The target is Hypoxic response protein 1, and the binder is a nanobody whose residues are numbered sequentially along the chain shown.

Target sequence: MQSVKISEVMTKKVLTVDPATSLGETARKMYENRIGCLVVVEENRCVGIITERDFVRLFYQRIDPDSRVGEYMTKPAVTVSEDASVNEARNIMETHSIRHLPVVDRRGSLVGVVSIRDIFERVITLI
Starting nanobody: QVQLVESGGGLVQPGRSLRLSCAASGYDSSFFTQAWYRQAPGKQRELVASINSDGITNYADSVKGRFTISRDNGKNTVYLQMNSLKPEDTAVYYCNVKLVDYWGQGTQVTVSS

The predicted pose of the binder on its target:
């Protein structure tokens, strides 16, 4: 279990937006692709993350959907190395009370995304 | 298949004790934070106690000193020992895998004279 690397459970085809993308367009992309998390990228680097849970808050707060995602995303993004174990990623998620982590290489470039549910589902296949 | 099964609820008099069990199957419960929540009629669900993968526990102020969460890894089971029960503890008690939001069906605890 501790030897399972994040690279083995992460989603490698990460959908992204840039910080200038509107909240409305960001939400549309998440809805149409059935994803709960989008990583915000600038010049190949992860600069933030936005989730479905964030949009519940933004809707309650009546934030204009034409606003830029970069203004409302979680920043700086908490990330994890692609060489990290699932235990390390779970600890980070629990410490920060977050369900999604962008995965980066040694140069800080985005290579994937992992969720607590991805880790949970991998753990159940080991039984 | 992943399952969480709560048991041990019942009707008891104030001042008595109950022990709730959350039996997990289909996964290793010691890998994740397991929590007990409760929900009284007309109230929001509230955290009662949690135990993380390192065995560190956390409790709601309303139950500190009276309730104890523990884990038996050999049985893949998390317990909630509830001492000095009060009518205010009456609720359906649920266990879950925290952050993953996988929940059991709940067990009723009723404290009344």
């Amino acid at each position: 279990m501790q030897s399972v690397k994040i690279s083995e459970v992460m989603t490698k085809k990460v959908l992204t937006v840039d910080p200038a993308t509107s909240l409305g367009e960001t939400a549309r992309k998440m809805y149409e692709n059935r994803i709960g998390c989008l990583v915000v990228v600038e010049e190949n680097r992860c600069v933030g993350i936005i989730t479905e849970r964030d949009f519940v808050r933004l809707f309650y707060q009546r934030i204009d959907p034409d606003s830029r995602v970069g203004e409302y995303m979680t920043k700086p993004a908490v990330t994890v190395s692609e060489d990290a174990s699932v235990n390390e990623a779970r600890n980070i998620m629990e410490t920060h009370s977050i369900r999604h982590l962008p995965v980066v290489d040694r140069r800080g470039s985005l290579v994937g995304v992992v969720s607590i549910r991805d880790i949970f589902e991998r753990v159940i296949t080991l039984i | 298949q992943v399952q969480l099964v709560e048991s041990g609820g019942g009707l008891v008099q104030p001042g008595r004790s109950l022990r709730l069990s959350c039996a997990a199957s289909g996964y290793d419960s010691s890998f994740f934070t397991q929590a007990w929540y409760r929900q009284a009629p007309g109230k929001q669900r509230e955290l009662v106690a949690s135990i993380n993968s390192d065995g560190i526990t956390n409790y709601a102020d309303s139950v500190k000193g009276r309730f104890t969460i523990s884990r038996d890894n050999g049985k893949n089971t998390v317990y909630l020992q509830m001492n000095s029960l009060k009518p205010e503890d009456t609720a359906v008690y649920y266990c879950n895998v925290k952050l993953v939001d996988y929940w059991g069906q709940g067990t009723q605890v009723t404290v009344s004279s």

Every structure and every verdict on binding below comes from a structure prediction model; nothing here has been measured in an assay.

The first candidate makes two changes in CDR1 of the starting design: lysine in place of Tyr27 and asparagine in place of Asp28. Tyr27 lies against the target's Phe120, on a helix near the end of the chain, while Asp28 only grazes Met1 and Ile127. The modelled interface improves, and both changes are carried forward in the current lead. Lys27 now pairs backbone to backbone with the target's Ile124. Asn28 rests on Met1 and Val123, and its side chain hydrogen-bonds to the backbone of Val123. Elsewhere, the binder's Tyr102 gains contact with Arg117. A neutral amide probably suits this spot better than a charged carboxylate, but the two changes came together and their shares cannot be separated.

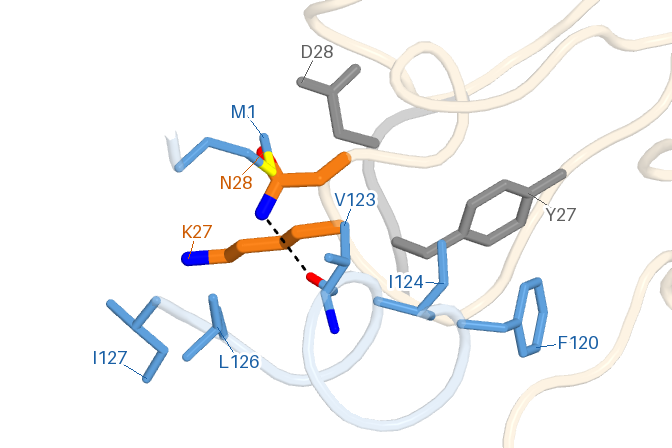
Tyrosine 27 to lysine and aspartate 28 to asparagine, with the old side chains gray, the new ones orange, and target residues Met1, Phe120, Val123, Ile124, Leu126 and Ile127 blue. In every panel, a dashed line is a polar contact in that particular model; the text goes by what most predictions agree on, which may be fewer bonds.

The next candidate puts proline in place of Asn28, the CDR1 residue that touches Met1 and Val123 and hydrogen-bonds to the Val123 backbone. The calculation disfavors it by a wide margin, so Asn28 stays. Pro28 makes only slight contact with Phe120 and Ile127, and the backbone pairing of Lys27 with Ile124 disappears, although Lys27 now touches Thr125. Val2 loses Ile124 and Phe31 loses Val123. The likely reason is that proline has no side-chain amide to replace the lost hydrogen bond.

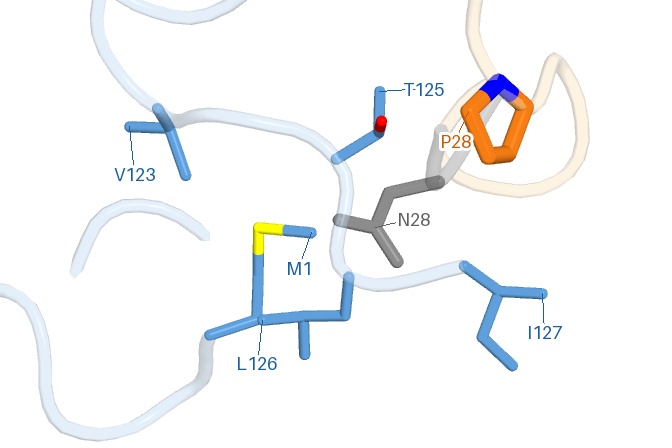
Asparagine 28 to proline, beside target residues Met1, Val123, Thr125, Leu126 and Ile127.

Here isoleucine takes the place of Phe31, also in CDR1. Phe31 reaches deep into the contact area, touching Met1, Val86, Asn87, Arg90, Ile119 and Val123 of the target, and its backbone hydrogen-bonds to Arg90. The change is predicted to diminish binding severely, and the lead is unchanged. The model no longer settles on a reliable arrangement of the two proteins, so there are no new contacts to interpret. Isoleucine is greasy but smaller and not aromatic, which suggests that greasiness alone is not enough here.

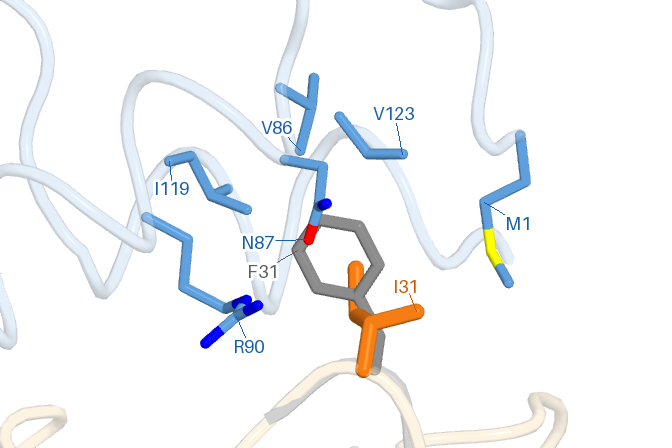
Phenylalanine 31 to isoleucine, with target residues Met1, Val86, Asn87, Arg90, Ile119 and Val123.

Another candidate places tryptophan at CDR3 in place of Val100, which contacts Ile116 and Phe120 and hydrogen-bonds through its backbone to Arg117. It is a poorer predicted binder than the current lead, and Val100 is retained. Trp100 keeps Phe120 but loses Ile116 and the backbone bond to Arg117. Lys98 picks up Glu94, while Val2 loses Ile124, Asn28 loses Met1, and Lys27 loses its backbone pairing with Ile124. Tryptophan's bulk is probably too much for the space valine occupies.

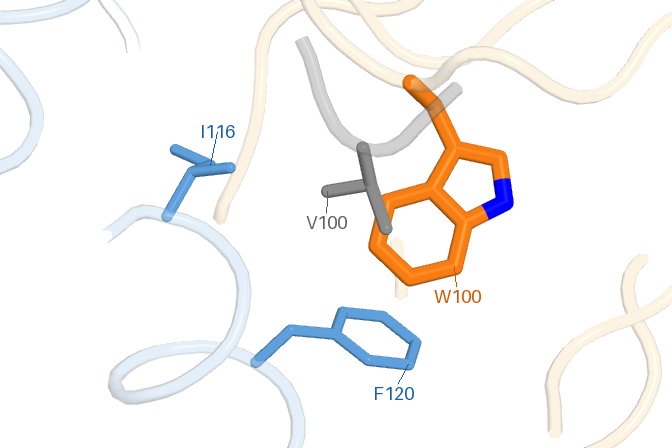
Valine 100 to tryptophan, near target residues Ile116 and Phe120.

Two changes come together next: aspartate in place of Phe31 and tryptophan in place of Val97. Phe31 has the broad contacts described above, and Val97, in CDR3, touches the target's Phe120. The modelled interface deteriorates sharply, and neither change is kept. No dependable binding arrangement emerges. A charged aspartate is a poor match for the largely nonpolar surroundings of position 31, though the pair does not show how much of the loss belongs to Trp97.

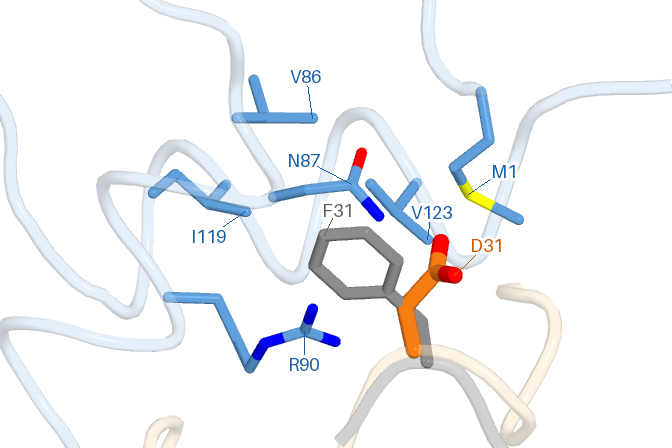
Phenylalanine 31 to aspartate, laid onto the earlier design's pose, with target residues Met1, Val86, Asn87, Arg90, Ile119 and Val123.

Another pair joins glycine in place of Asn28 with phenylalanine in place of Ser53. Asn28 supplies the hydrogen bond to the Val123 backbone, and Ser53, in CDR2, hydrogen-bonds to the target's Arg90. The calculation disfavors the pair, and the lead stands. Phe53 spreads over Arg90, Asn91 and Glu94, but Gly28 hardly meets the target. Val2 loses Ile124, Phe32 loses Ile119, and the Lys27 backbone pairing is gone. Both original hydrogen bonds are lost, and the added aromatic contact does not seem to make up for them; which change costs more is unclear.

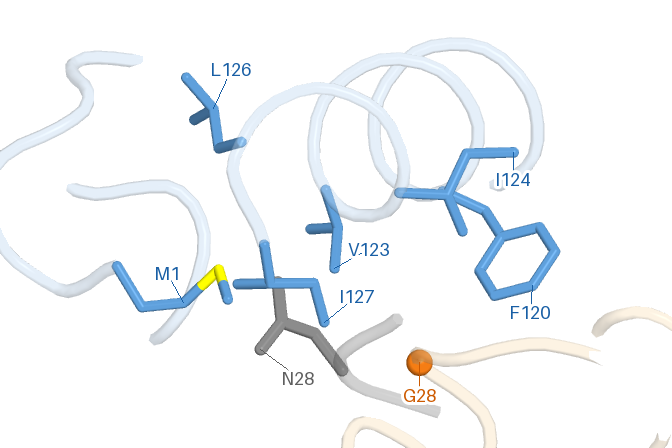
Asparagine 28 to glycine, beside target residues Met1, Phe120, Val123, Ile124, Leu126 and Ile127.

This candidate has leucine in place of Lys27, whose listed contact is the backbone-to-backbone hydrogen bond with Ile124. Predicted binding falls heavily, and Lys27 remains. The model offers no trustworthy pose. Leucine removes a positive charge, but the lead's only contact here runs through the backbone, so the contacts do not explain so large a drop.

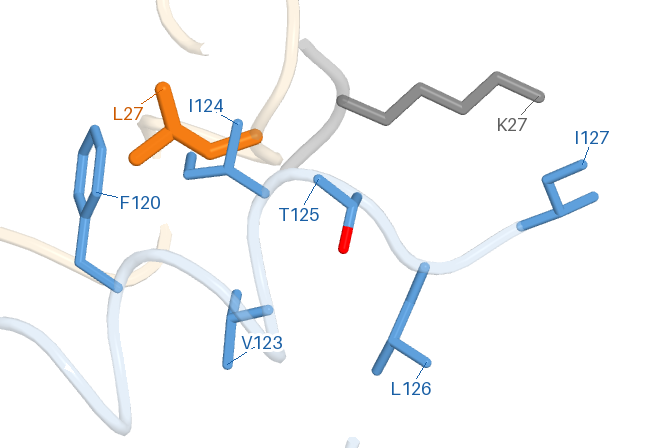
Lysine 27 to leucine, laid onto the earlier design's pose, with target residues Phe120, Val123, Ile124, Thr125, Leu126 and Ile127.

Position 31 comes up again, with tyrosine in place of Phe31, the ring that touches residues from Met1 to Val123. This is a far poorer predicted binder, and phenylalanine is kept. Once more the complex is not placed with confidence. Tyrosine differs only by a hydroxyl group, so the likely difficulty is fitting that extra polar group among mostly nonpolar neighbors.

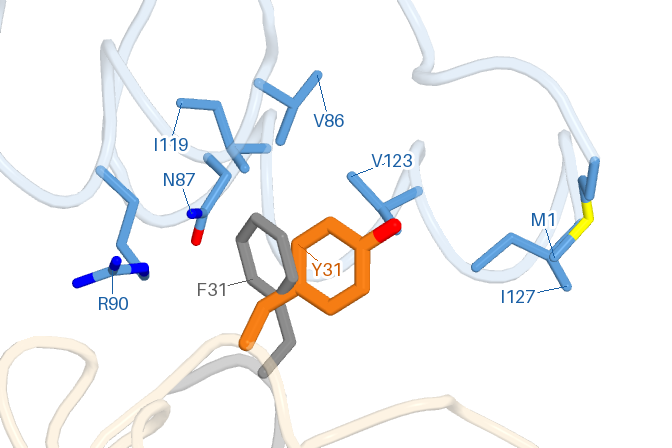
Phenylalanine 31 to tyrosine, with target residues Met1, Val86, Asn87, Arg90, Ile119, Val123 and Ile127.

Two neighboring CDR3 changes follow: tyrosine in place of Lys98 and tyrosine in place of Leu99. Lys98 lightly brushes Glu94 and Ile116. Leu99 is much more engaged, touching Met93, Glu94, Ser97, Arg99 and Ile116, with a backbone hydrogen bond to the target's Arg99. The modelled interface deteriorates greatly, and both originals stay. No reliable pose is left to compare. Tyrosine is larger and more polar than leucine, which may not suit the site, but the two changes cannot be judged separately.

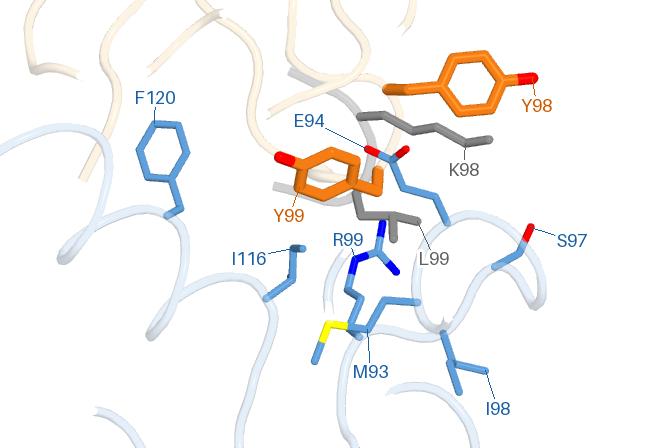
Lysine 98 and leucine 99 both to tyrosine, laid onto the earlier design's pose, with target residues Met93, Glu94, Ser97, Ile98, Arg99, Ile116 and Phe120.

The next candidate has proline in place of Thr33, a CDR1 residue that hydrogen-bonds to the target's Glu94 through both its backbone and its side chain. It is strongly disfavored by the calculation and is not adopted. Pro33 still lies against Glu94, but both hydrogen bonds are missing. Ser53 gains contact with Arg90, while Leu99 loses Ser97 and Tyr102 loses Arg117. Proline has neither a backbone N–H nor a side-chain hydroxyl, which probably accounts for much of the loss.

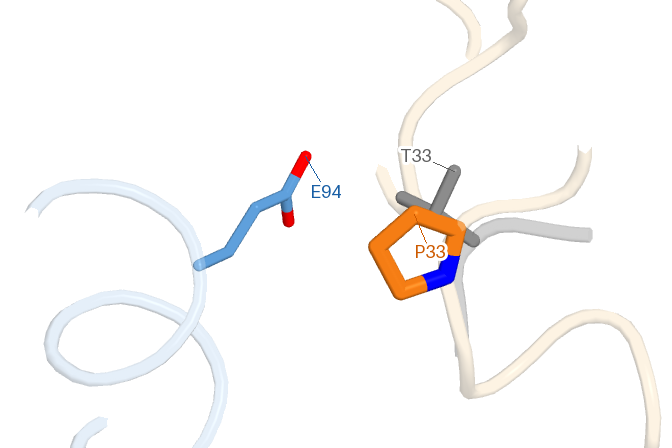
Threonine 33 to proline, facing target residue Glu94.

Tryptophan now stands in place of Ser53, the CDR2 residue that hydrogen-bonds to Arg90. The change is predicted to diminish binding, and serine is retained. Trp53 covers Arg90, Asn91 and Glu94, yet the whole pose shifts. Lys27 gains Phe120 but loses its backbone pairing with Ile124, Val2 loses Ile124, and Asn28 loses Met1. The large ring adds contact locally, apparently at the expense of the arrangement elsewhere.

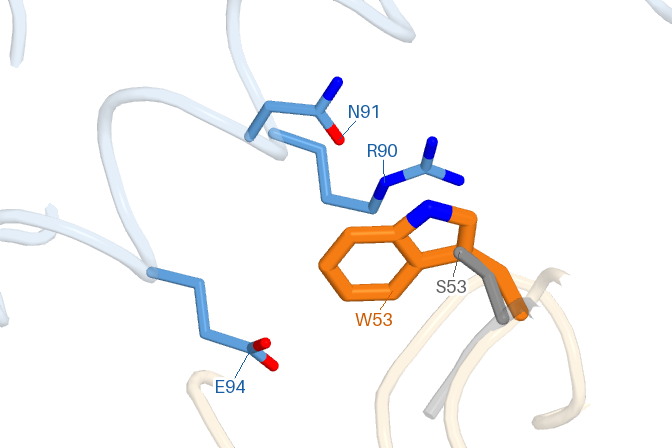
Serine 53 to tryptophan, with target residues Arg90, Asn91 and Glu94.

Alanine in place of Phe31 tests the same broad CDR1 contact with Met1, Val86, Asn87, Arg90, Ile119 and Val123. Predicted binding drops by a large amount, and the lead keeps its phenylalanine. The model cannot place this complex reliably either. Alanine is nonpolar but tiny, so it presumably leaves most of the space filled by the ring empty.

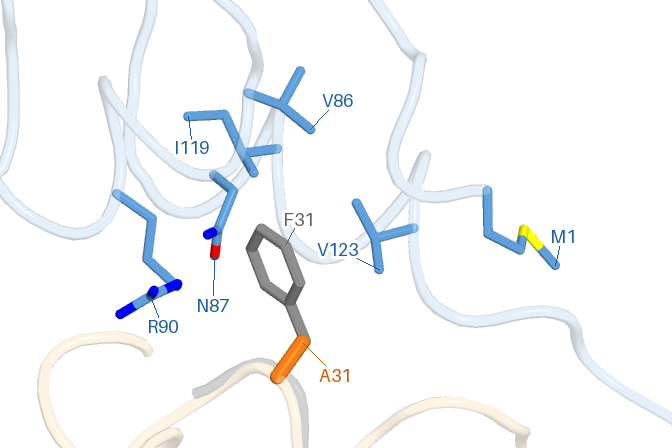
Phenylalanine 31 to alanine, with target residues Met1, Val86, Asn87, Arg90, Ile119 and Val123.

In CDR3, a further candidate combines tyrosine in place of Leu99 with tryptophan in place of Asp101. Leu99 has the wide contacts already described, and Asp101 forms a salt bridge with the target's Arg53. The pair is a much poorer predicted binder, and both changes are dropped. The resulting pose is too uncertain to read. Tryptophan cannot supply the negative charge that pairs with arginine, but the loss cannot be divided between the two positions.

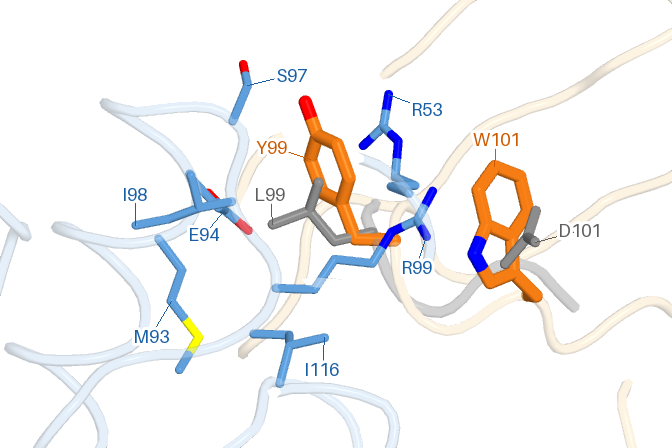
Leucine 99 to tyrosine and aspartate 101 to tryptophan, with target residues Arg53, Met93, Glu94, Ser97, Ile98, Arg99 and Ile116.

Glycine in place of Lys98 is then joined with arginine in place of Leu99. As before, Lys98 has only light contact, and Leu99 touches Met93, Glu94, Ser97, Arg99 and Ile116. The modelled interface suffers a large deterioration, and the lead does not change. Again no firm arrangement appears. Arginine would bring a positive charge close to the target's own Arg99, a plausible source of trouble, though the glycine may contribute too.

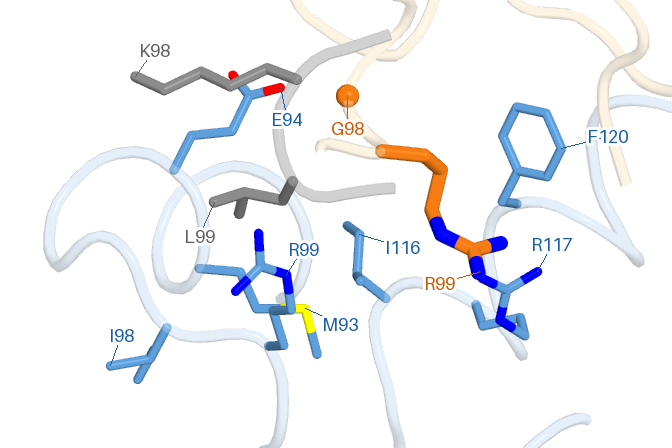
Lysine 98 to glycine and leucine 99 to arginine, laid onto the earlier design's pose, with target residues Met93, Glu94, Ile98, Arg99, Ile116, Arg117 and Phe120.

Attention returns to CDR1 with leucine in place of Phe32, which touches Arg90, Ile116, Ile119, Phe120 and Val123. The calculation favors this candidate, and Leu32 joins the current lead. Leu32 itself touches fewer residues, Ile116 and Phe120. Lys27 now contacts Phe120 and its side chain hydrogen-bonds to the Glu121 backbone, while the backbone of Gln1 hydrogen-bonds to Glu121. In exchange, Val2 loses Ile124, Asn28 loses Met1, and Lys27 loses its backbone pairing. Leucine stays nonpolar in a smaller form, which may suit this spot, but the mixed contacts do not settle the reason.

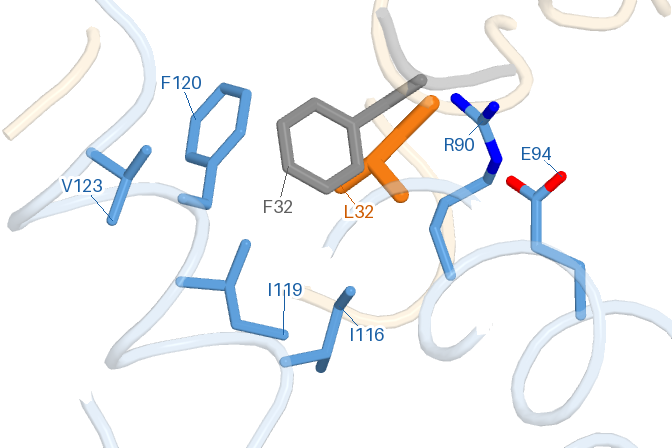
Phenylalanine 32 to leucine, with target residues Arg90, Glu94, Ile116, Ile119, Phe120 and Val123.

The next change is lysine in place of Gly26, at the start of CDR1, where glycine just reaches Leu126. The change is predicted to boost binding, and Lys26 is carried forward with the earlier gains. Lys26 lies against Ile124. Val2 regains Ile124, Phe31 regains Val123, and the Asn28 side chain again hydrogen-bonds to the Val123 backbone. The Glu121 bonds of Gln1 and Lys27 are lost, as is Lys27's contact with Phe120. Lysine's long carbon chain can cover a nonpolar residue that glycine cannot, a likely part of the benefit.

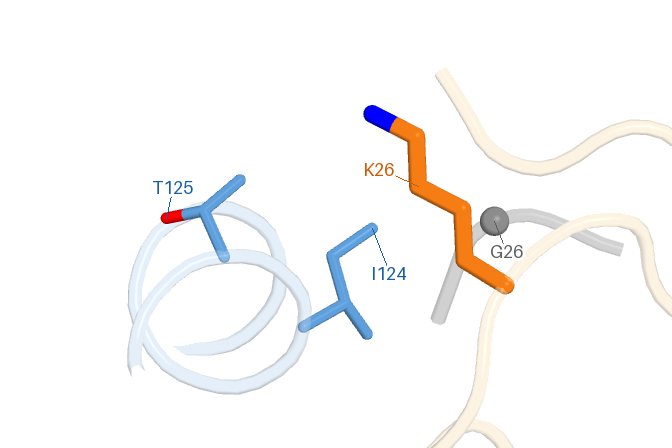
Glycine 26 to lysine, beside target residues Ile124 and Thr125.

Alanine in place of Val100 revisits the CDR3 residue that touches Ile116, Arg117 and Phe120 and hydrogen-bonds through its backbone to Arg117. The calculation sees practically no difference, and valine stays. Ala100 keeps Phe120 and the backbone bond but gives up side contacts with Ile116 and Arg117. Those contacts seem to matter little, as a small nonpolar side chain serves about equally well.

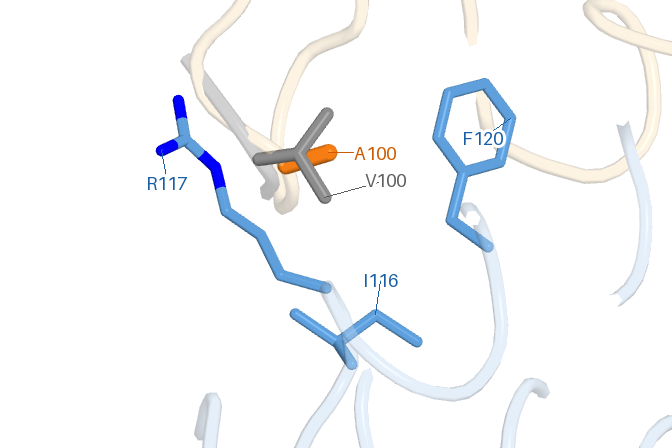
Valine 100 to alanine, with target residues Ile116, Arg117 and Phe120.

Another candidate unites tryptophan in place of Ser53 with isoleucine in place of Leu99. Ser53 hydrogen-bonds to Arg90, and Leu99 retains its wide contacts and its backbone bond to Arg99. The pair is predicted to bind far less well, and both changes are set aside. The model gives no pose worth reading in detail. Isoleucine is as greasy as leucine but differently branched, so shape may matter at position 99; Trp53 may also share the blame.

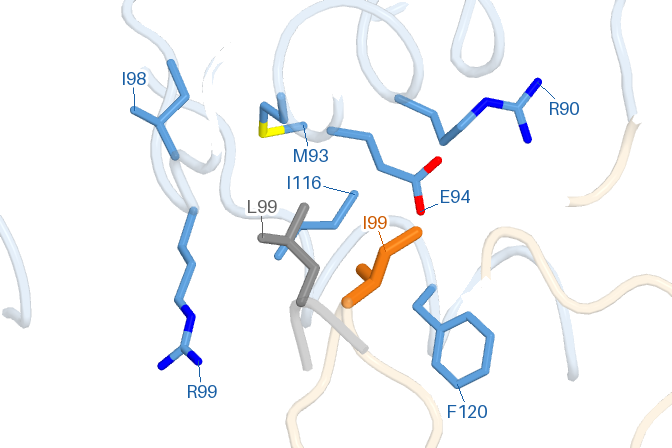
Leucine 99 to isoleucine, laid onto the earlier design's pose, with target residues Arg90, Met93, Glu94, Ile98, Arg99, Ile116 and Phe120.

The overall best is therefore the lead carrying Lys26, Lys27, Asn28 and Leu32. It is a far better predicted binder than the starting design, though the model is only moderately confident in its interface.

Best design: QVQLVESGGGLVQPGRSLRLSCAASKKNSSFLTQAWYRQAPGKQRELVASINSDGITNYADSVKGRFTISRDNGKNTVYLQMNSLKPEDTAVYYCNVKLVDYWGQGTQVTVSS

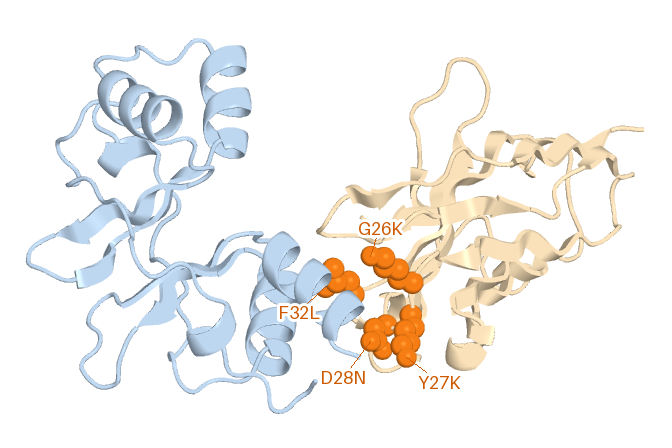
The whole final complex, with the target pale blue, the binder pale orange, and the side chains that differ from the start shown as orange spheres.

Taken together, the predictions favor a nonpolar core with polar contacts around it. Position 31 wants phenylalanine: isoleucine, alanine and tyrosine each fail badly alone, and aspartate fails in a pair. Position 32 favors the smaller leucine. Position 99 appears to want leucine, although each replacement there was tested with another change. Position 100 accepts valine or alanine but not tryptophan.

Around that core, Thr33 should keep its hydrogen bonds to Glu94, and proline is best avoided there and at position 28. Asn28 looks useful for its bond to the Val123 backbone, and lysine is favored at positions 26 and 27, though the contacts only partly explain why. A small serine at position 53 is preferred to tryptophan, and probably to phenylalanine. Asp101 makes a salt bridge with Arg99 in the best model and is sensibly kept, but its own contribution was never isolated.